A protein surface rich in lysine, asparagine and glutamine is a difficult one to bind. These side chains are well solvated, so a partner must replace the hydrogen bonds it takes from water while finding what nonpolar surface it can. The site considered here, on a RanBP2-type domain-containing protein from Fusarium, mixes such residues with hydrophobic and aromatic ones across strands and loops. The binder is a nanobody of 120 residues.

Target sequence: MIETYDKPPETILFWQCRQRLDTKTKCKYLNNKENMTCNGCKSKRGKGDVALDQYKRKIGVLQKVEGVVEYWEHLEPKDSIQEGGTGV

Starting nanobody: QVKLQQSGGGLVQPGGSLRLSCAASESKFRKADRGWYRQAPGNQRELVATILSDGEPLYADSVKGRFTISRDNAKNTVYLQMNNLEPGDTAVYYCNLFRNDIGEGVYDYWGQGTQVTVSS

Backbone model:
């Protein structure tokens, strides 16, 4: 059971896009927290996208979007993001 | 693997200027997000400035109007122009490269650090 909150973690500075581009590839673009559209692939911020703090540590995951409301899992800070952070 | 080579830094009087440089070893990351962080003794490493792949700069409030981040994609180099330096800017400055390309393993790279000291 994943507990979610209707806002990203308060220490968010960036988010990494994780939207699927094709059967093999997910986006990895880094975006400012205030942008709601990925500067790389142009997808709206959505399920699977990753919240990062100023040290680029993973601190949250967007779990679902209902209308204009985003629901974020909040995580304890971890090391900087790495390849293989995708779930399939 | 990306290697980041920093240059610049040193000792300067208050009100002075310095320019930091950070060259990346591989040209395929010329559009990567770049940044500068700093760390003073006893403090956490803190963000100073970033410049994203689309050229958008982001500055810490403490350096806005005094520092300018820029990049030269042909040389794979990011710069930090530091003007009107204050003693509070004394720190080790680290450049950062964040890979935002698809299918790569390690995303985050750091330079070796450059000391900046602002003292009369």
């Amino acid at each position: 059971m994943i507990e979610t909150y209707d806002k990203p973690p308060e220490t968010i500075l960036f988010w990494q896009c994780r939207q699927r581009l094709d059967t093999k590839t997910k986006c990895k673009y880094l975006n400012n927290k205030e942008n709601m559209t990925c500067n790389g692939c142009k997808s709206k911020r959505g399920k699977g996208d990753v919240a990062l703090d100023q040290y680029k540590r993973k601190i949250g995951v967007l779990q679902k979007v209902e209308g204009v409301v985003e629901y974020w899992e909040h995580l304890e800070p971890k090391d900087s993001i790495q390849e293989g952070g995708t779930g399939v | 693997q990306v290697k980041l080579q920093q240059s610049g830094g040193g000792l300067v009087q208050p009100g002075g200027s310095l320019r930091l440089s950070c060259a990346a070893s591989e040209s395929k990351f010329r559009k990567a997000d770049r940044g500068w962080y700093r760390q003073a003794p006893g403090n956490q490493r803190e963000l100073v400035a970033t410049i994203l792949s689309d050229g958008e700069p982001l500055y810490a409030d403490s350096v806005k109007g005094r520092f300018t981040i820029s990049r030269d994609n042909a040389k794979n180099t990011v710069y930090l122009q530091m003007n009107n330096l204050e003693p509070g800017d004394t720190a080790v400055y680290y450049c950062n490269l964040f890979r935002n390309d698809i299918g790569e393993g390690v995303y985050d790279y750091w330079g070796q650090g450059t000391q900046v000291t602002v003292s009369s």

Nothing here is measured in a laboratory: all structures and outcomes are computed. Each variant is made from the best design so far, called the reference, and compared with it. The first reference is the starting nanobody, which has no reliable modelled position on the target. Residues are numbered sequentially along each chain, not by an antibody scheme.

## Variant 1: position 104

Changing glutamate 104 to serine, in the binder's CDR3, leaves predicted affinity about the same. A negative charge gives way to a small hydroxyl group, but neither form docks convincingly, and the reference stands.

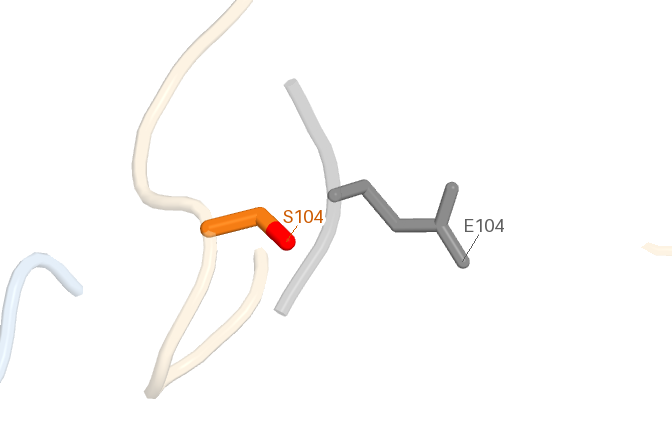
Glutamate 104 to serine, with the old binder overlaid on the new pose and no target residue near enough to draw; in close-ups the old side chain is gray, the new one orange and target residues blue. Each close-up shows one of several predicted models, with close polar atoms joined by dashes; the text goes by what most predictions agree on, which may be fewer bonds.

## Variant 2: position 104

With glutamate 104 changed to arginine, the nanobody is predicted to bind more weakly. A positive charge might suit this lysine-rich surface poorly, although no dependable pose supports that inference. Glutamate stays.

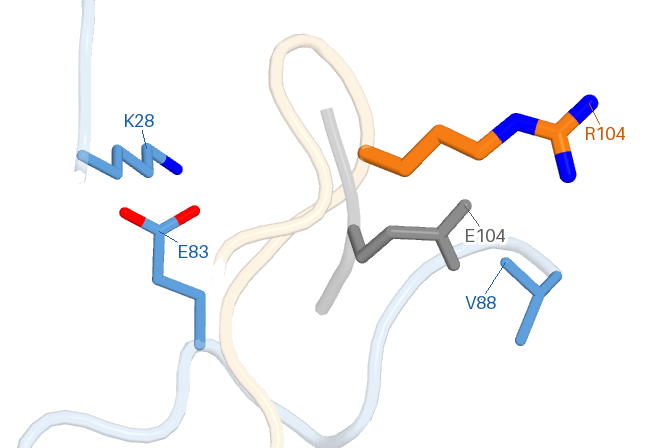
Glutamate 104 to arginine, with target Lys28, Glu83 and Val88.

## Variant 3: position 96

Asparagine 96 to histidine, at the base of CDR3, is predicted to be harmless. Replacing the amide with a polar ring leaves the binder's placement unresolved, and the change is not kept.

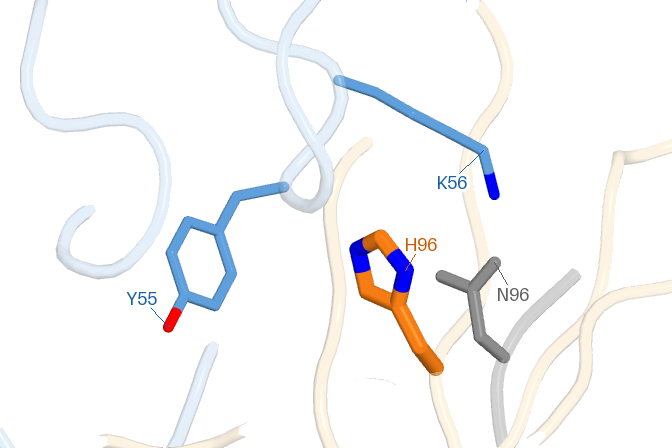
Asparagine 96 to histidine, with target Tyr55 and Lys56.

## Variant 4: position 53

Serine 53 to valine, in CDR2, comes out level in the prediction. The added hydrophobic bulk does not settle the complex, so serine remains.

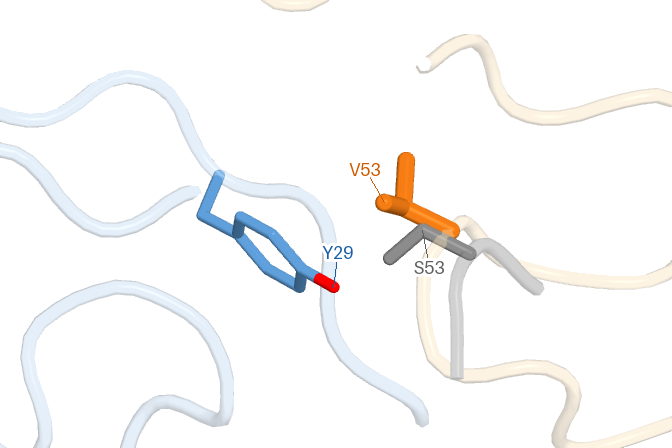
Serine 53 to valine, with target Tyr29.

## Variant 5: position 102

Predicted affinity holds steady when isoleucine 102 is changed to asparagine. This CDR3 position goes from nonpolar to polar with the docking still uncertain, and the reference is unchanged.

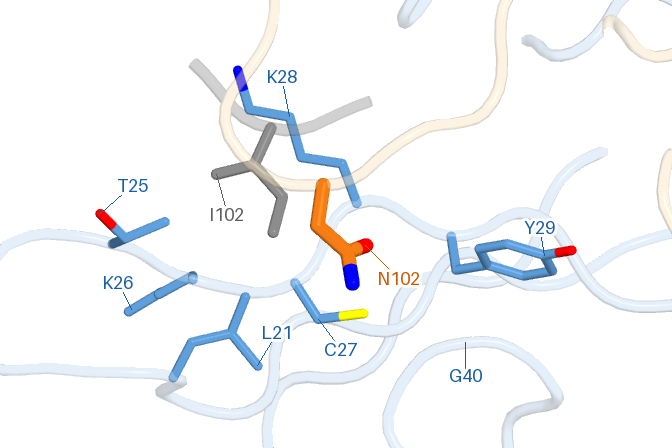
Isoleucine 102 to asparagine, with target residues including Lys26, Cys27, Lys28 and Tyr29.

## Variant 6: positions 98, 100 and 105

Phenylalanine 98 to glutamate, asparagine 100 to tyrosine and glycine 105 to threonine together come out behind in the prediction. They alter the charge, bulk and flexibility of CDR3 at once, and without a trustworthy pose the loss cannot be traced. All are discarded.

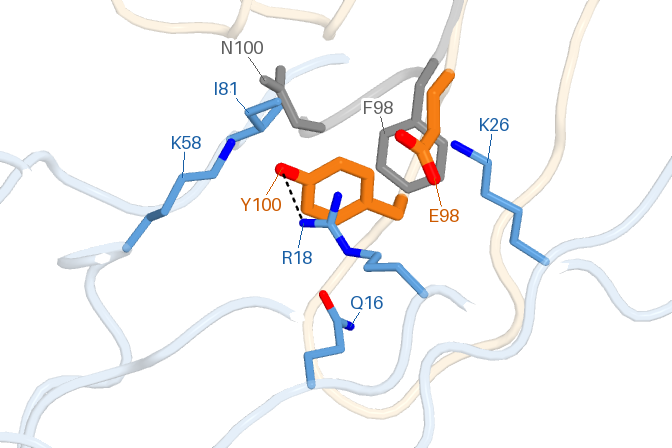
Phenylalanine 98 to glutamate and asparagine 100 to tyrosine, with the old binder overlaid on the new pose, and target residues including Gln16, Arg18 and Lys26.

## Variant 7: position 105

Glycine 105 to asparagine makes little difference to predicted affinity. CDR3 seems to tolerate a side chain here, though the binder still finds no definite position. Glycine is retained.

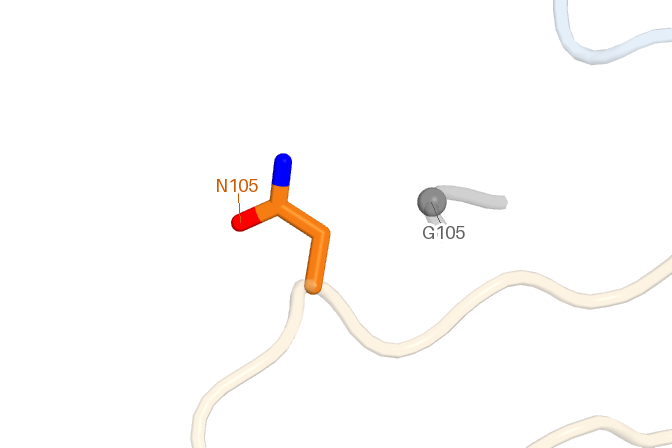
Glycine 105 to asparagine, with the old binder overlaid on the new pose and no target residue near enough to draw.

## Variant 8: position 107

Tyrosine 107 to tryptophan, also in CDR3, is predicted to be harmless. Where the tyrosine could not be placed reliably, the indole grazes target Gln82, Glu83 and Thr86. These polar residues probably offer a large ring little burial, and the change is not adopted.

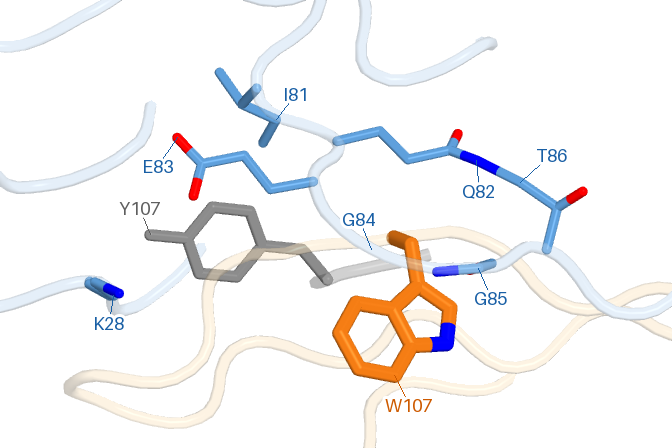
Tyrosine 107 to tryptophan, with target Lys28 and the stretch from Ile81 to Thr86.

## Variant 9: position 108

With aspartate 108 changed to threonine, the nanobody is predicted to bind more tightly. The complex now takes a definite pose, in which this CDR3 residue lightly brushes target Tyr55 and Gln82. Such faint contact hardly explains the gain. Removing a carboxylate, which is costly to take out of water, may matter more. This variant becomes the reference.

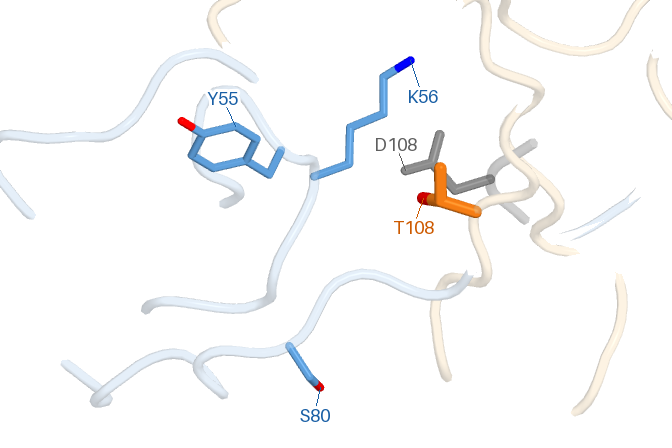
Aspartate 108 to threonine, with target Tyr55, Lys56 and Ser80.

## Variant 10: position 57

Proline 57 to leucine, in CDR2, leaves predicted affinity much as it was. The proline only skims target Asn32, and the leucine finds no lasting partner. Neighbouring binder Leu58 loses its contact with target Leu13 at no evident cost. Proline stays.

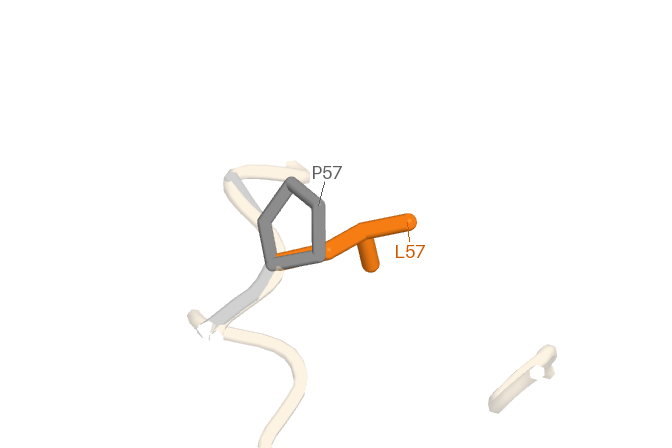
Proline 57 to leucine, with no target residue near enough to draw.

## Variant 11: positions 54, 56 and 108

Predicted affinity decreases when aspartate 54 to glycine and glutamate 56 to glutamine are combined with threonine 108 to aspartate. In the reference CDR2, Asp54 hydrogen-bonds to target Asn39, and Glu56 to target Asn32 and Asn35. The variant has no settled pose. Disturbing these bonds could be responsible, but so could undoing the earlier gain at 108. None of the changes is kept.

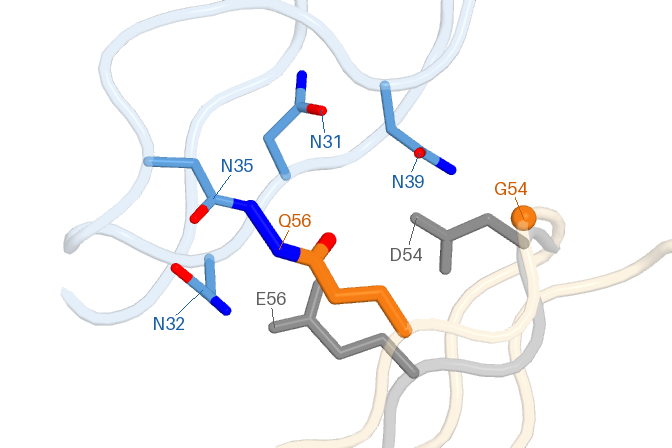
Glutamate 56 to glutamine and aspartate 54 to glycine, with target Asn31, Asn32, Asn35 and Asn39.

## Variant 12: positions 33, 101 and 107

Aspartate 33 to glutamine, aspartate 101 to tryptophan and tyrosine 107 to valine together come out far behind in the prediction. Beforehand, Asp33 in CDR1 rests against target Leu30, while in CDR3 Asp101 just reaches target Lys28 and Tyr107 has no regular partner. Afterwards the binder cannot be placed with confidence. Losing two acidic residues near a basic surface may contribute, but no change is isolated, and the set is dropped.

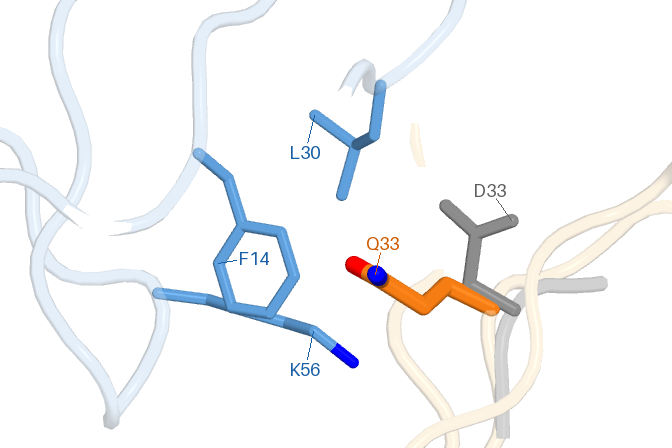
Aspartate 33 to glutamine, with the variant overlaid on the earlier pose, and target Phe14, Leu30 and Lys56.

## Variant 13: position 50

Threonine 50 to aspartate, in CDR2, has a neutral predicted effect. The aspartate preserves threonine's contact with target Phe14 and adds a salt bridge to target Lys56, while binder Asp54 gains a backbone hydrogen bond with target Tyr29. The cost of desolvating a charge beside an aromatic ring may cancel these additions. Threonine remains.

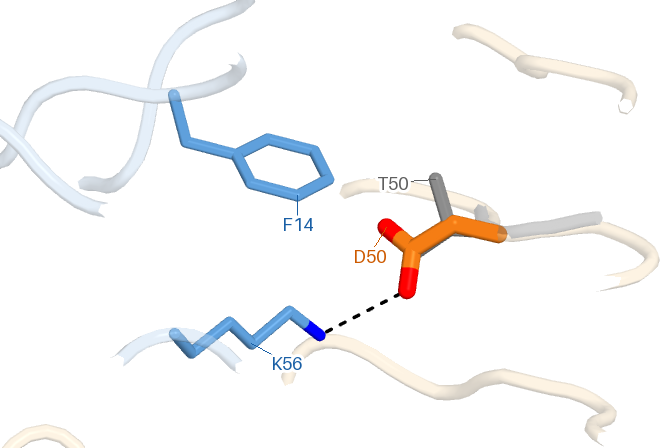
Threonine 50 to aspartate, with target Phe14 and Lys56.

## Variant 14: position 100

Asparagine 100 to valine is predicted to be harmful. This CDR3 asparagine lies along target Lys28 and hydrogen-bonds to its backbone. Valine's side chain cannot make that bond, and the pose becomes uncertain, which suggests that the amide helps anchor the loop. Asparagine is retained.

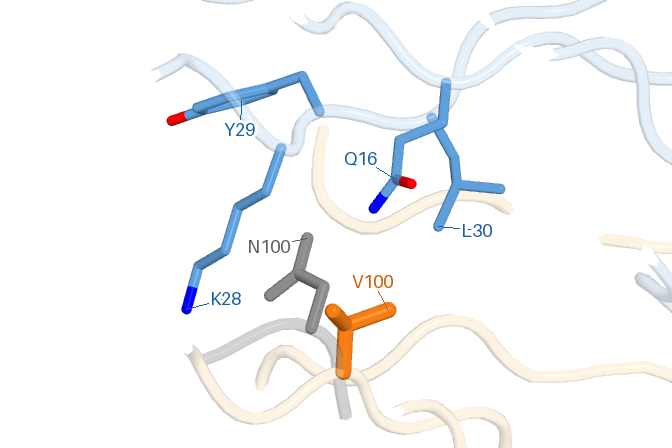
Asparagine 100 to valine, with target Gln16, Lys28, Tyr29 and Leu30.

## Variant 15: position 54

Predicted affinity increases when aspartate 54 is changed to asparagine. The hydrogen bond from this CDR2 residue to target Asn39 fades to a slight touch, so the contacts do not account for the gain. A neutral amide of the same shape may simply be cheaper to bring into the interface. The change enters the reference.

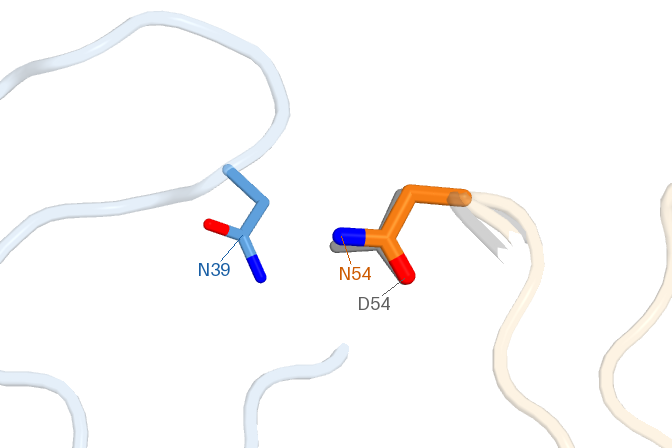
Aspartate 54 to asparagine, with target Asn39.

## Variant 16: positions 53, 108 and 109

Serine 53 to arginine, threonine 108 to asparagine and tyrosine 109 to histidine together come out ahead in the prediction. In CDR2, the long arginine lies against target Tyr29, which serine scarcely reached. In CDR3, Asn108 remains in loose contact around target Tyr55 and Gln82, and His109 only grazes target Gly84, whereas the tyrosine sat against Glu83 and Gly84.

The pose also shifts. Binder Tyr37 gains a hydrogen bond to target Lys56, and binder Leu47 and Leu52 meet target Leu13 and Leu30 respectively, while the salt bridge from binder Glu104 to target Arg18 is lost. Better nonpolar packing may outweigh that loss, although no single change can be credited. All three are carried forward.

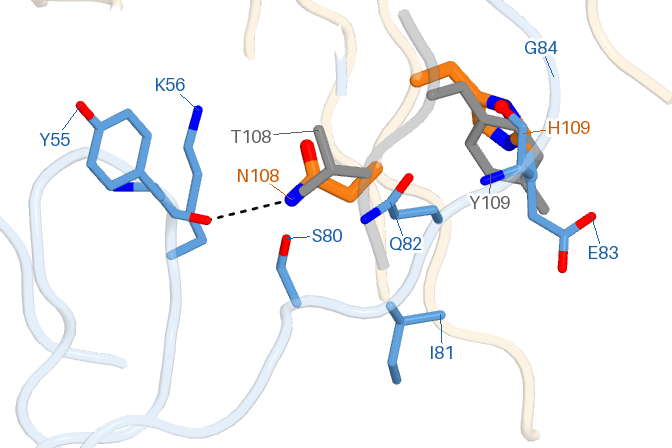
Threonine 108 to asparagine and tyrosine 109 to histidine, with target Tyr55, Lys56 and Ser80 to Gly84.

## Variant 17: position 98

Phenylalanine 98 to alanine, in CDR3, is predicted to be helpful. The ring contacts target Leu30 and Lys56, and alanine keeps only Lys56. However, binder Val106 now settles against both, and binder Asn100 gains close contact with target Lys28, although binder Asp33 leaves Leu30. The ring may have been keeping the rest of the loop from the surface. This variant becomes the reference.

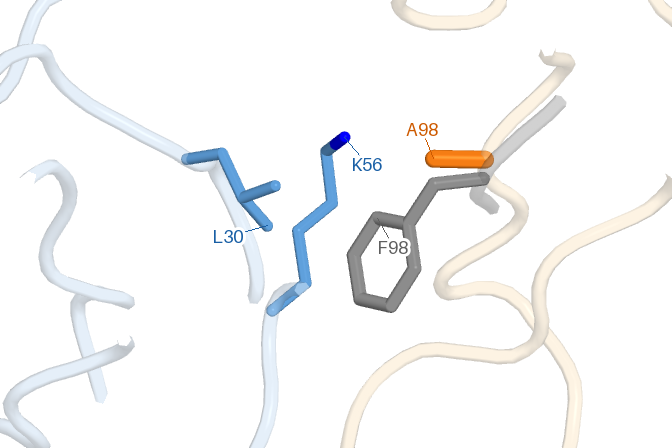
Phenylalanine 98 to alanine, with target Leu30 and Lys56.

## Variant 18: positions 98, 100 and 107

With alanine 98 changed to asparagine, asparagine 100 to glutamine and tyrosine 107 to threonine, the nanobody is predicted to bind much more weakly. Residue 98 loosens its contact with target Lys56, and Gln100 lacks the bond to the backbone of target Lys28. Thr107 meets target Ile81, where the tyrosine only brushed Gln82.

The binder moves, gaining a salt bridge from its Asp33 to target Lys56 and contact between its Trp110 and target Tyr55. It loses the bond from its Tyr37 to Lys56, and its Leu52 and Arg53 part from target Asn31 and Tyr29. The outcome fits a need for asparagine at 100, but the changes cannot be separated, and none is kept.

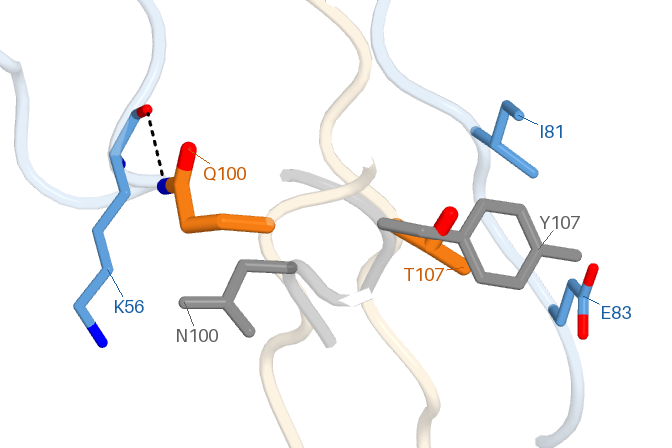
Tyrosine 107 to threonine and asparagine 100 to glutamine, with the old binder overlaid on the new pose, and target Lys56, Ile81 and Glu83.

## The resulting design

The best design overall is variant 17, which differs from the start by Arg53, Asn54, Ala98, Asn108 and His109. It is predicted to bind far more tightly than the starting nanobody, though its modelled interface is only moderately certain.

Final nanobody: QVKLQQSGGGLVQPGGSLRLSCAASESKFRKADRGWYRQAPGNQRELVATILRNGEPLYADSVKGRFTISRDNAKNTVYLQMNNLEPGDTAVYYCNLARNDIGEGVYNHWGQGTQVTVSS

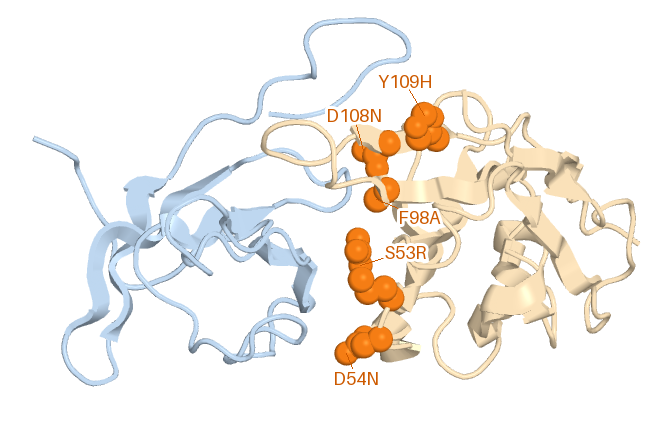
The final complex, with the target pale blue, the binder pale orange and the side chains that differ from the start as orange spheres.

## What the predictions favor

The modelled interface centres on two target segments. Along Lys28 to Asn32, the predictions favor a short amide at binder position 100 to bond with the Lys28 backbone, supported by binder Gly103. A small residue at 98 appears to let binder Val106 cover target Leu30 and Lys56. CDR2 places Leu52 against target Leu30 and Asn31, Arg53 against Tyr29 and Thr50 against Phe14. Its Glu56 hydrogen-bonds to target Asn32, Asn35 and Asn39, while neutral asparagine is preferred to aspartate at 54.

Target Gln54 to Lys56 is held largely by hydrogen bonds from framework Tyr37, Arg45 and Leu47 and from CDR3 Asn96 and Asn108. A neutral polar side chain suits position 108. Many of these contacts are never tested singly, so their individual worth is uncertain.

The predictions argue against aspartate at binder positions 54 and 108, phenylalanine at 98, valine at 100 and, on the unsettled starting design, arginine at 104. An added salt bridge to target Lys56 does not in itself bring a predicted gain. What this surface appears to favor is close packing with well-placed, mostly neutral hydrogen-bonding groups.